# Side-chain chemistry of a minibinder against a DUF4351 protein

The target was a DUF4351 domain-containing protein from Acetomicrobium.

Target sequence: MPSLAEKLIKQGEKRGEEKGKIEGKQELLIKFLRRKFNITPKDEKTIRSVTDESKLDAAAEAVLDAKSKDEVLKVLG

Starting binder sequence: SEREEDERDARRFHRFLVEAMELDPGQEAEVRRGIREIVEAARRKGRSAKRYLKDHFFFFLRVAGDGTFEDLLEVLRQLARRV

All structures and outcomes here were computed predictions, not laboratory measurements.

## Step 1: F16L+V75Y

Binder F16, in helix 1, lay against target F32, V63 and L64, while binder V75, in helix 4, touched target A5. Mutating them together to leucine and tyrosine was predicted to be damaging, so the starting design remained the incumbent, the best design so far.

The variant could not be placed reliably on the target. Leucine may have covered too little of the hydrophobic patch, or tyrosine may have crowded its neighbors, and the pairing left these possibilities unresolved.

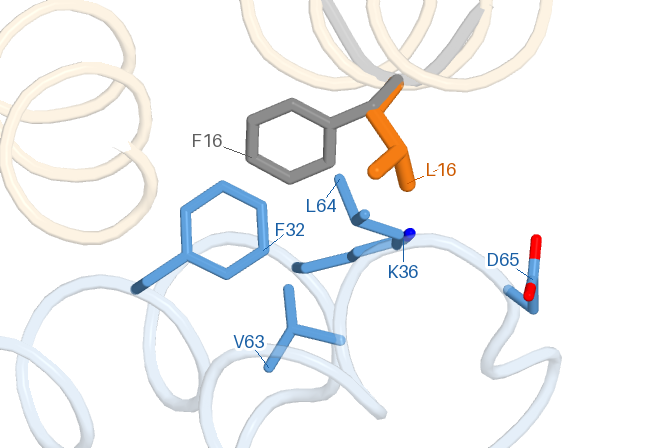
F16L laid onto the incumbent's pose near target F32, V63 and L64, with the old side chain gray, the new one orange and target residues blue. Dashes in these pictures mark polar contacts in a single prediction; the discussion ignores those that don't recur across predictions.

## Step 2: F59I

In helix 3, binder F59 rested on target L8, I9 and G12. Isoleucine was predicted to be tolerated, and without a gain the incumbent stayed.

I59 still touched target L8 and I9 but not G12, and binder L79 came into contact with target I9. A smaller hydrophobic side chain apparently sufficed here.

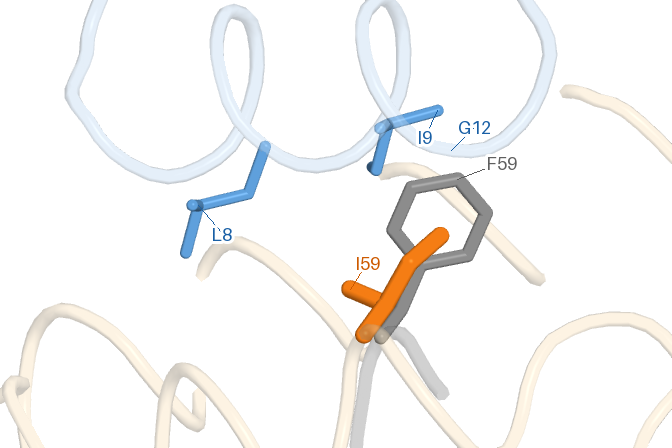
F59I beside target L8, I9 and G12.

## Step 3: D66E

Binder D66, in helix 3, formed a salt bridge with target K31. Lengthening it to glutamate was neutral in the prediction and was not carried forward.

E66 preserved the bridge and also packed against the lysine. With the negative charge retained, side-chain length seemed to matter little.

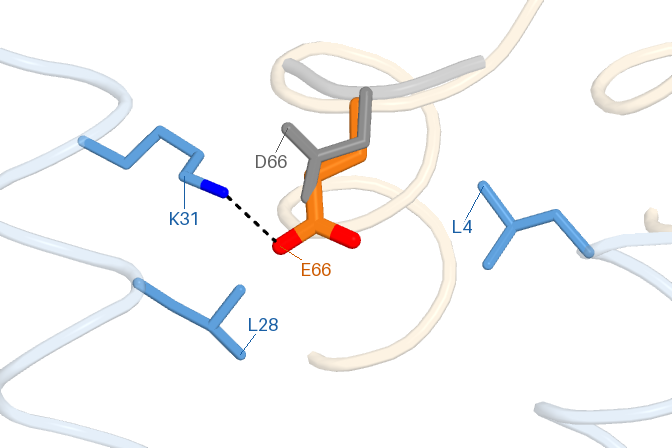
D66E with target L4, L28 and K31.

## Step 4: F58I

The ring of binder F58, in helix 3, sat among target K25, L28 and A60. Replacing it with isoleucine was predicted to be damaging, and the incumbent kept phenylalanine.

No dependable model of the complex emerged. A short, branched side chain probably could not fill the space that the flat ring had occupied.

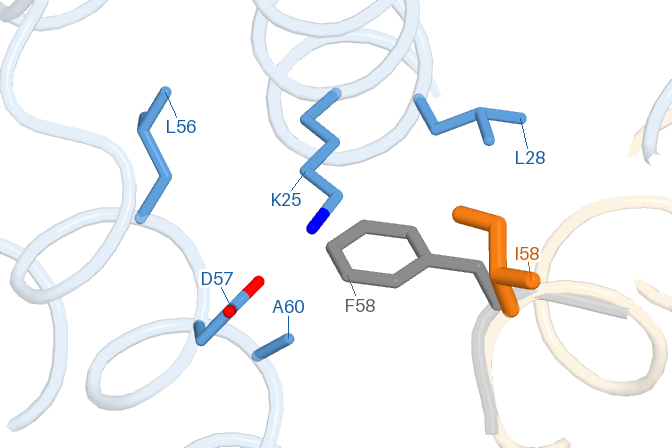
F58I overlaid on the incumbent's pose among target K25, L28, L56, D57 and A60.

## Step 5: F16H+A20V

Both mutations fell in helix 1. Binder F16 covered target F32, V63 and L64, while binder A20 touched target F32 and made a backbone hydrogen bond to target R35. The pair came out as damaging in the prediction and was dropped.

The variant's position on the target was uncertain. Histidine may have been too polar for the patch, or valine too bulky for the alanine site, but neither mutation was tested alone.

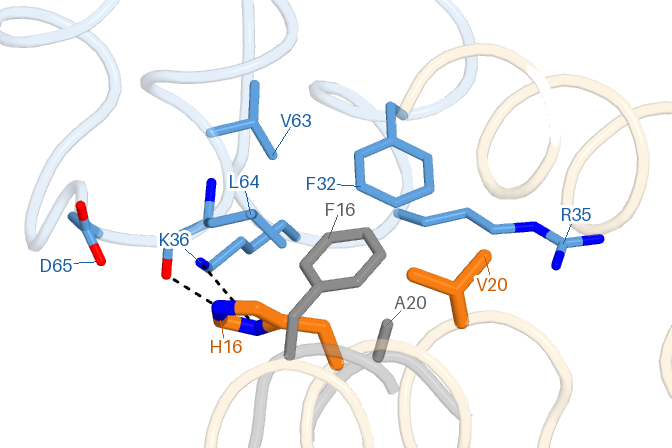
F16H+A20V near target F32, R35, V63 and L64.

## Step 6: E74Q

Binder E74, in helix 4, touched target A5 and lay near the like charge of target E6. Uncharged glutamine was predicted to be tolerated, leaving the incumbent in place.

Q74 maintained the contact with target A5. Since removing the charge brought no clear benefit, the repulsion had probably been weak.

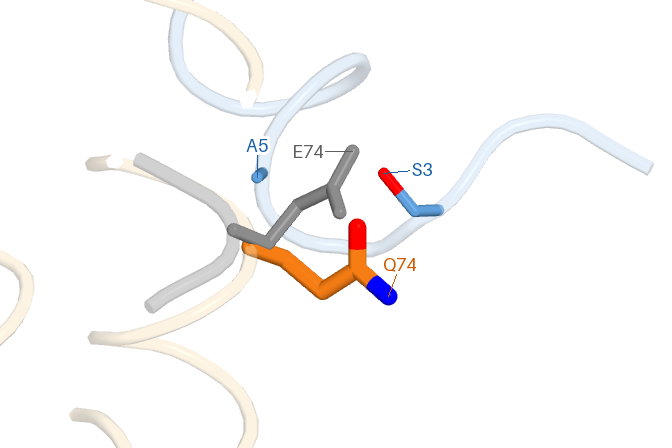
E74Q next to target S3 and A5.

## Step 7: F16E

This mutation put glutamate in place of binder F16, whose ring met target F32, V63 and L64. It was predicted to be damaging and was not kept.

There was no trustworthy pose to inspect, but pressing a carboxylate against nonpolar side chains generally costs hydration with little in return. Every variant lacking F16 had fared worse, consistent with a preference for a large hydrophobic ring, although only this one isolated the position.

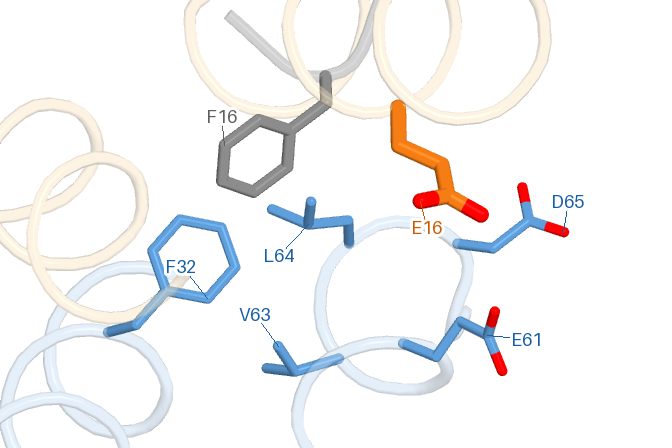
F16E with target F32, E61, V63, L64 and D65.

## Step 8: K54R

Binder K54, in helix 3, lay against target E61 and formed a salt bridge with it. The prediction rated arginine as tolerated, and the incumbent retained lysine.

R54 bridged to both target E61 and D65, and binder G65 gained a backbone hydrogen bond to target K31. However, binder R15 lost its bridge to target D65, and binder F16 and A20 lost contact with target V63 and F32, respectively. The gains and losses may have canceled out.

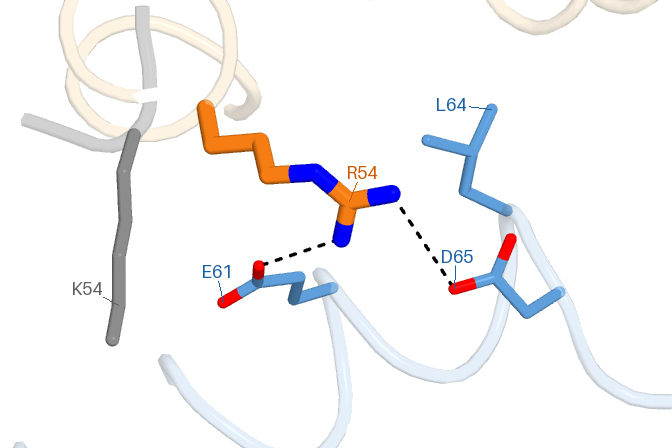
K54R facing target E61, L64 and D65.

## Step 9: R12H

In helix 1, binder R12 made a salt bridge with target D65. Histidine here was predicted to be damaging, so arginine stayed.

The complex could not be modeled with confidence. Histidine is shorter than arginine and mostly uncharged at neutral pH, which likely made it a poor partner for the aspartate.

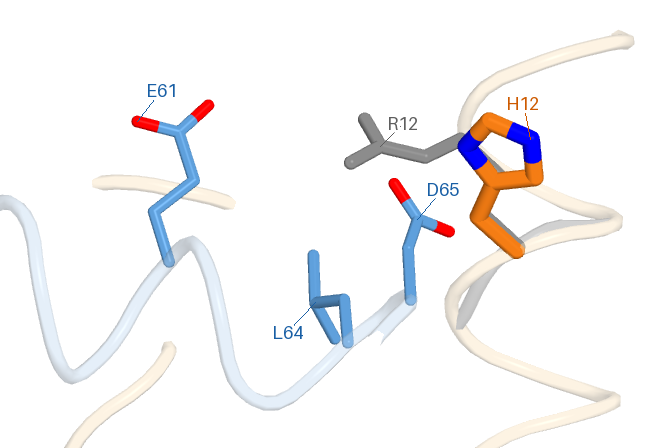
R12H superimposed on the incumbent's pose near target E61, L64 and D65.

## Step 10: D66K

Lysine reversed the charge of binder D66, the salt-bridge partner of target K31. The predicted effect was damaging, and the incumbent was unchanged.

No reliable binding arrangement was found. Because glutamate had been tolerated here, the simplest inference was that an attraction had turned into a repulsion between lysines.

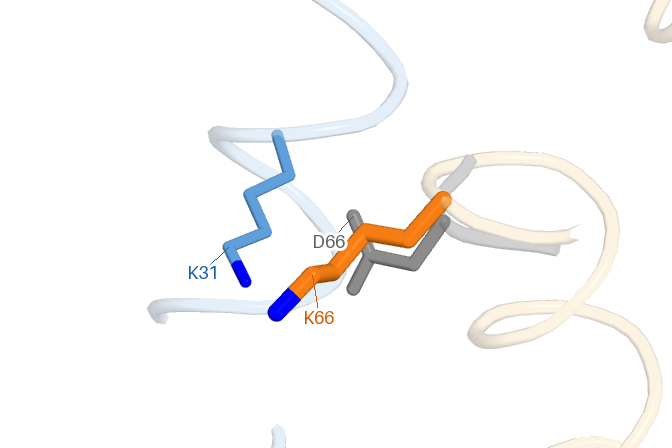
D66K laid onto the incumbent's pose beside target K31.

## Step 11: D9M

Binder D9, in helix 1, had no consistent contact with the target. Its mutation to methionine was predicted to be advantageous, and this variant became the incumbent.

M9 only grazed target E61 and L64, while binder L61 gained contacts with target L28 and L29. Such light contact by methionine hardly explained the result on its own. Removing a negative charge near target E61 may have helped, as may the added packing of helix 3.

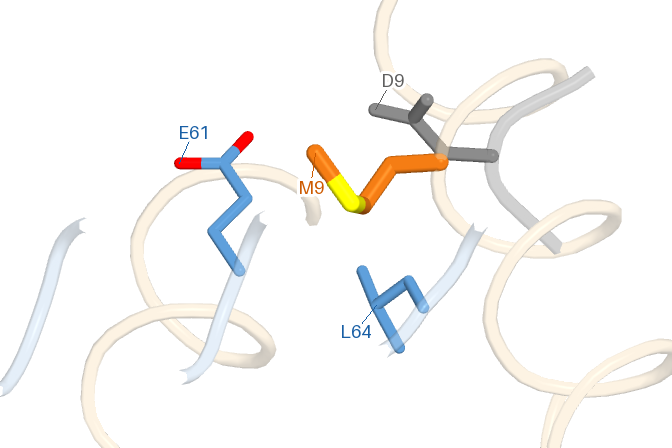
D9M near target E61 and L64.

## Step 12: F58Y+R82Y

In the new incumbent, binder F58 nestled among target K25, L28, L29 and A60, and binder R82, in helix 4, leaned on target I9. Tyrosine at both positions was predicted to be damaging, and neither mutation was carried forward.

Y58 gained a hydrogen bond to target D57 but lost target L29, and Y82 made no lasting contact. Elsewhere, binder R12 lost a salt bridge to target E61, and binder K54 and E74 lost packing, although binder A64 reached target F32. The hydroxyl at position 58 may have disturbed a snug fit, or losing R82 may have been costly. Either way, a new hydrogen bond did not guarantee a better design.

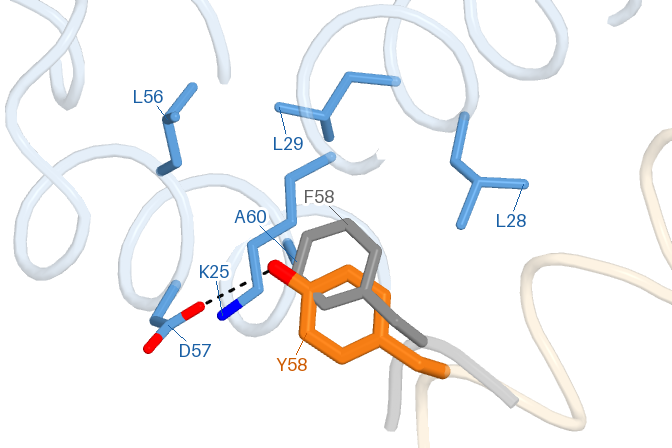
F58Y among target K25, L28, L29, D57 and A60.

## Step 13: G65L

Binder G65, in helix 3, offered only a backbone hydrogen bond to target R35. Leucine was predicted to be strongly advantageous, and it joined M9 in the incumbent.

L65 packed against target L28, K31 and F32, while binder A20 and L61 lost their respective contacts with target F32 and L29. Leucine probably covered nonpolar surface that glycine had left open, including the hydrocarbon stem of the target lysine. It also favors helices more than glycine does, which may have steadied the binder.

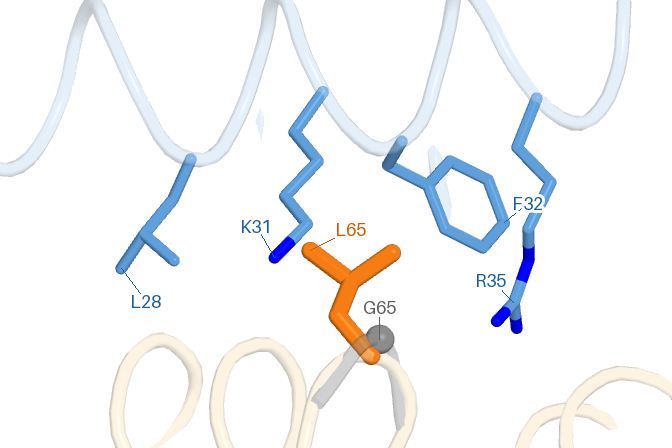
G65L against target L28, K31, F32 and R35.

## Step 14: F57L+F59V

This step exchanged rings in helix 3 for smaller aliphatic groups. Binder F57 had touched target A60, V63 and L64, and binder F59 had touched target I9 and G12. Together the mutations were predicted to be advantageous, and both entered the incumbent.

L57 met target A60, E61 and L64, and V59 met target L8 and I9. Binder R12 gained packing against target E61, and binder A20 returned to target F32. Smaller side chains may have let the helices settle more comfortably, though neither mutation could be credited separately.

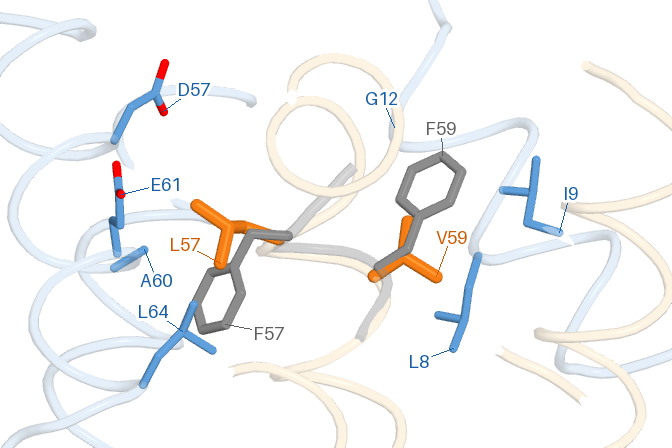
F57L+F59V with target L8, I9, A60, E61 and L64.

## Step 15: V59Y+D71I

Binder V59 rested on target L8 and I9, whereas binder D71, in helix 4, only brushed target L4 and A5. The change to tyrosine and isoleucine was predicted to be tolerated but did not displace the incumbent.

Neither new residue held a steady contact with the target. This suggested that both positions contributed little, in keeping with the earlier tolerance of isoleucine at position 59.

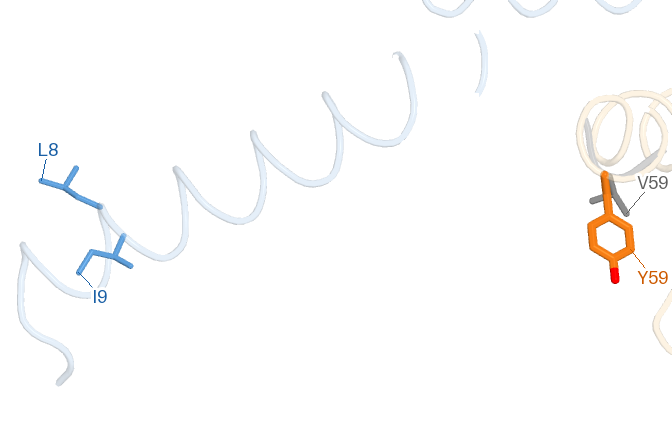
V59Y near target L8 and I9.

## Step 16: L65W

Binder L65 now lay against target L28, K31, F32 and R35, with a backbone hydrogen bond to the last of these. Tryptophan was neutral in the prediction, so leucine stayed.

W65 covered the same residues without that hydrogen bond. Binder R12 gained a hydrogen bond to the backbone of target E61, while binder F16 lost target V63 and binder A20 lost target F32. The site seemed to have room for a larger hydrophobic group without rewarding the extra bulk.

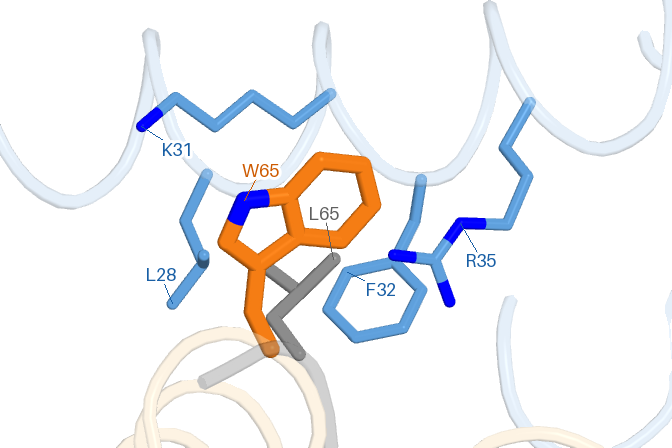
L65W beside target L28, K31, F32 and R35.

## Step 17: R12H

In this incumbent, binder R12 packed against target E61 and L64 and formed salt bridges with target E61 and D65. Mutating it to histidine was again predicted to be damaging, and the incumbent stood.

This time the contacts could be examined. H12 touched and hydrogen-bonded to target D65, but the salt bridges were gone. Binder F16 also lost target V63, and binder L65 lost its backbone hydrogen bond to target R35. A hydrogen bond apparently could not replace arginine's charge and reach.

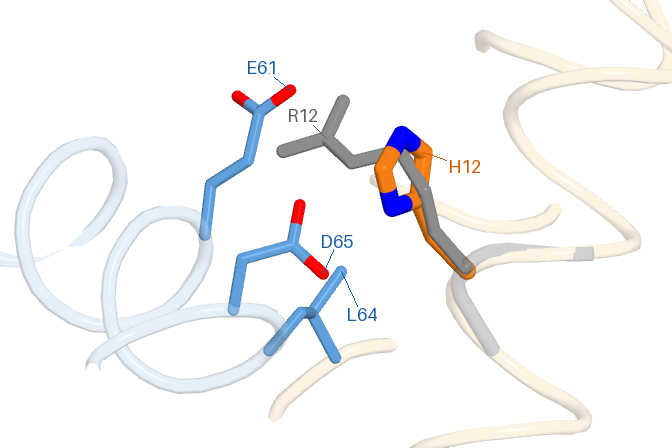
R12H with target E61, L64 and D65.

## The best design and what the predictions favored

The best design in the series carried D9M+F57L+F59V+G65L. It ranked far above the start, and its interface was predicted with confidence.

Final binder sequence: SEREEDERMARRFHRFLVEAMELDPGQEAEVRRGIREIVEAARRKGRSAKRYLKDHLFVFLRVALDGTFEDLLEVLRQLARRV

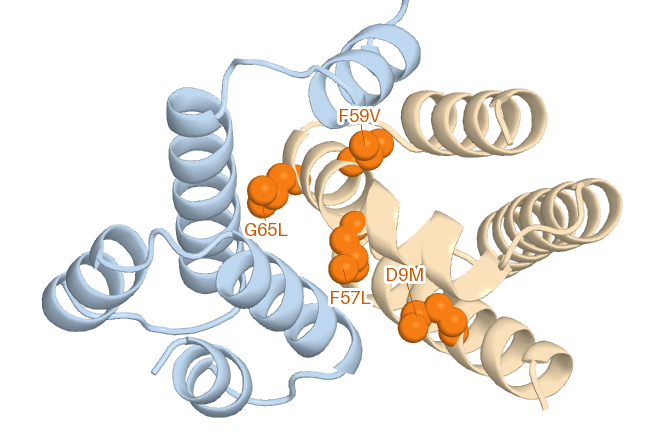
The whole final complex, with the target pale blue, the binder pale orange and the side chains that differ from the start as orange spheres.

The predictions favored hydrophobic coverage of target L28, F32, A60, V63 and L64. Phenylalanine was the preferred side chain among those tried at binder positions 16 and 58. Position 65 benefited greatly from a sizable hydrophobic group, with leucine and tryptophan performing about equally. Methionine was favored over aspartate at binder position 9, and the smaller L57 and V59 were favored as a pair.

Around this core, the predictions favored complementary charges. Binder position 12 called for arginine facing target E61 and D65, and position 54 accepted lysine or arginine opposite target E61. Binder position 66 accepted either acid near target K31, although that bridge was not among the final design's contacts. Binder positions 59, 71 and 74 appeared more permissive.

The changes to avoid in the binder, by these predictions, were an acid at position 16, isoleucine at 58, histidine at 12, lysine at 66, and the combinations F16L+V75Y, F16H+A20V and F58Y+R82Y.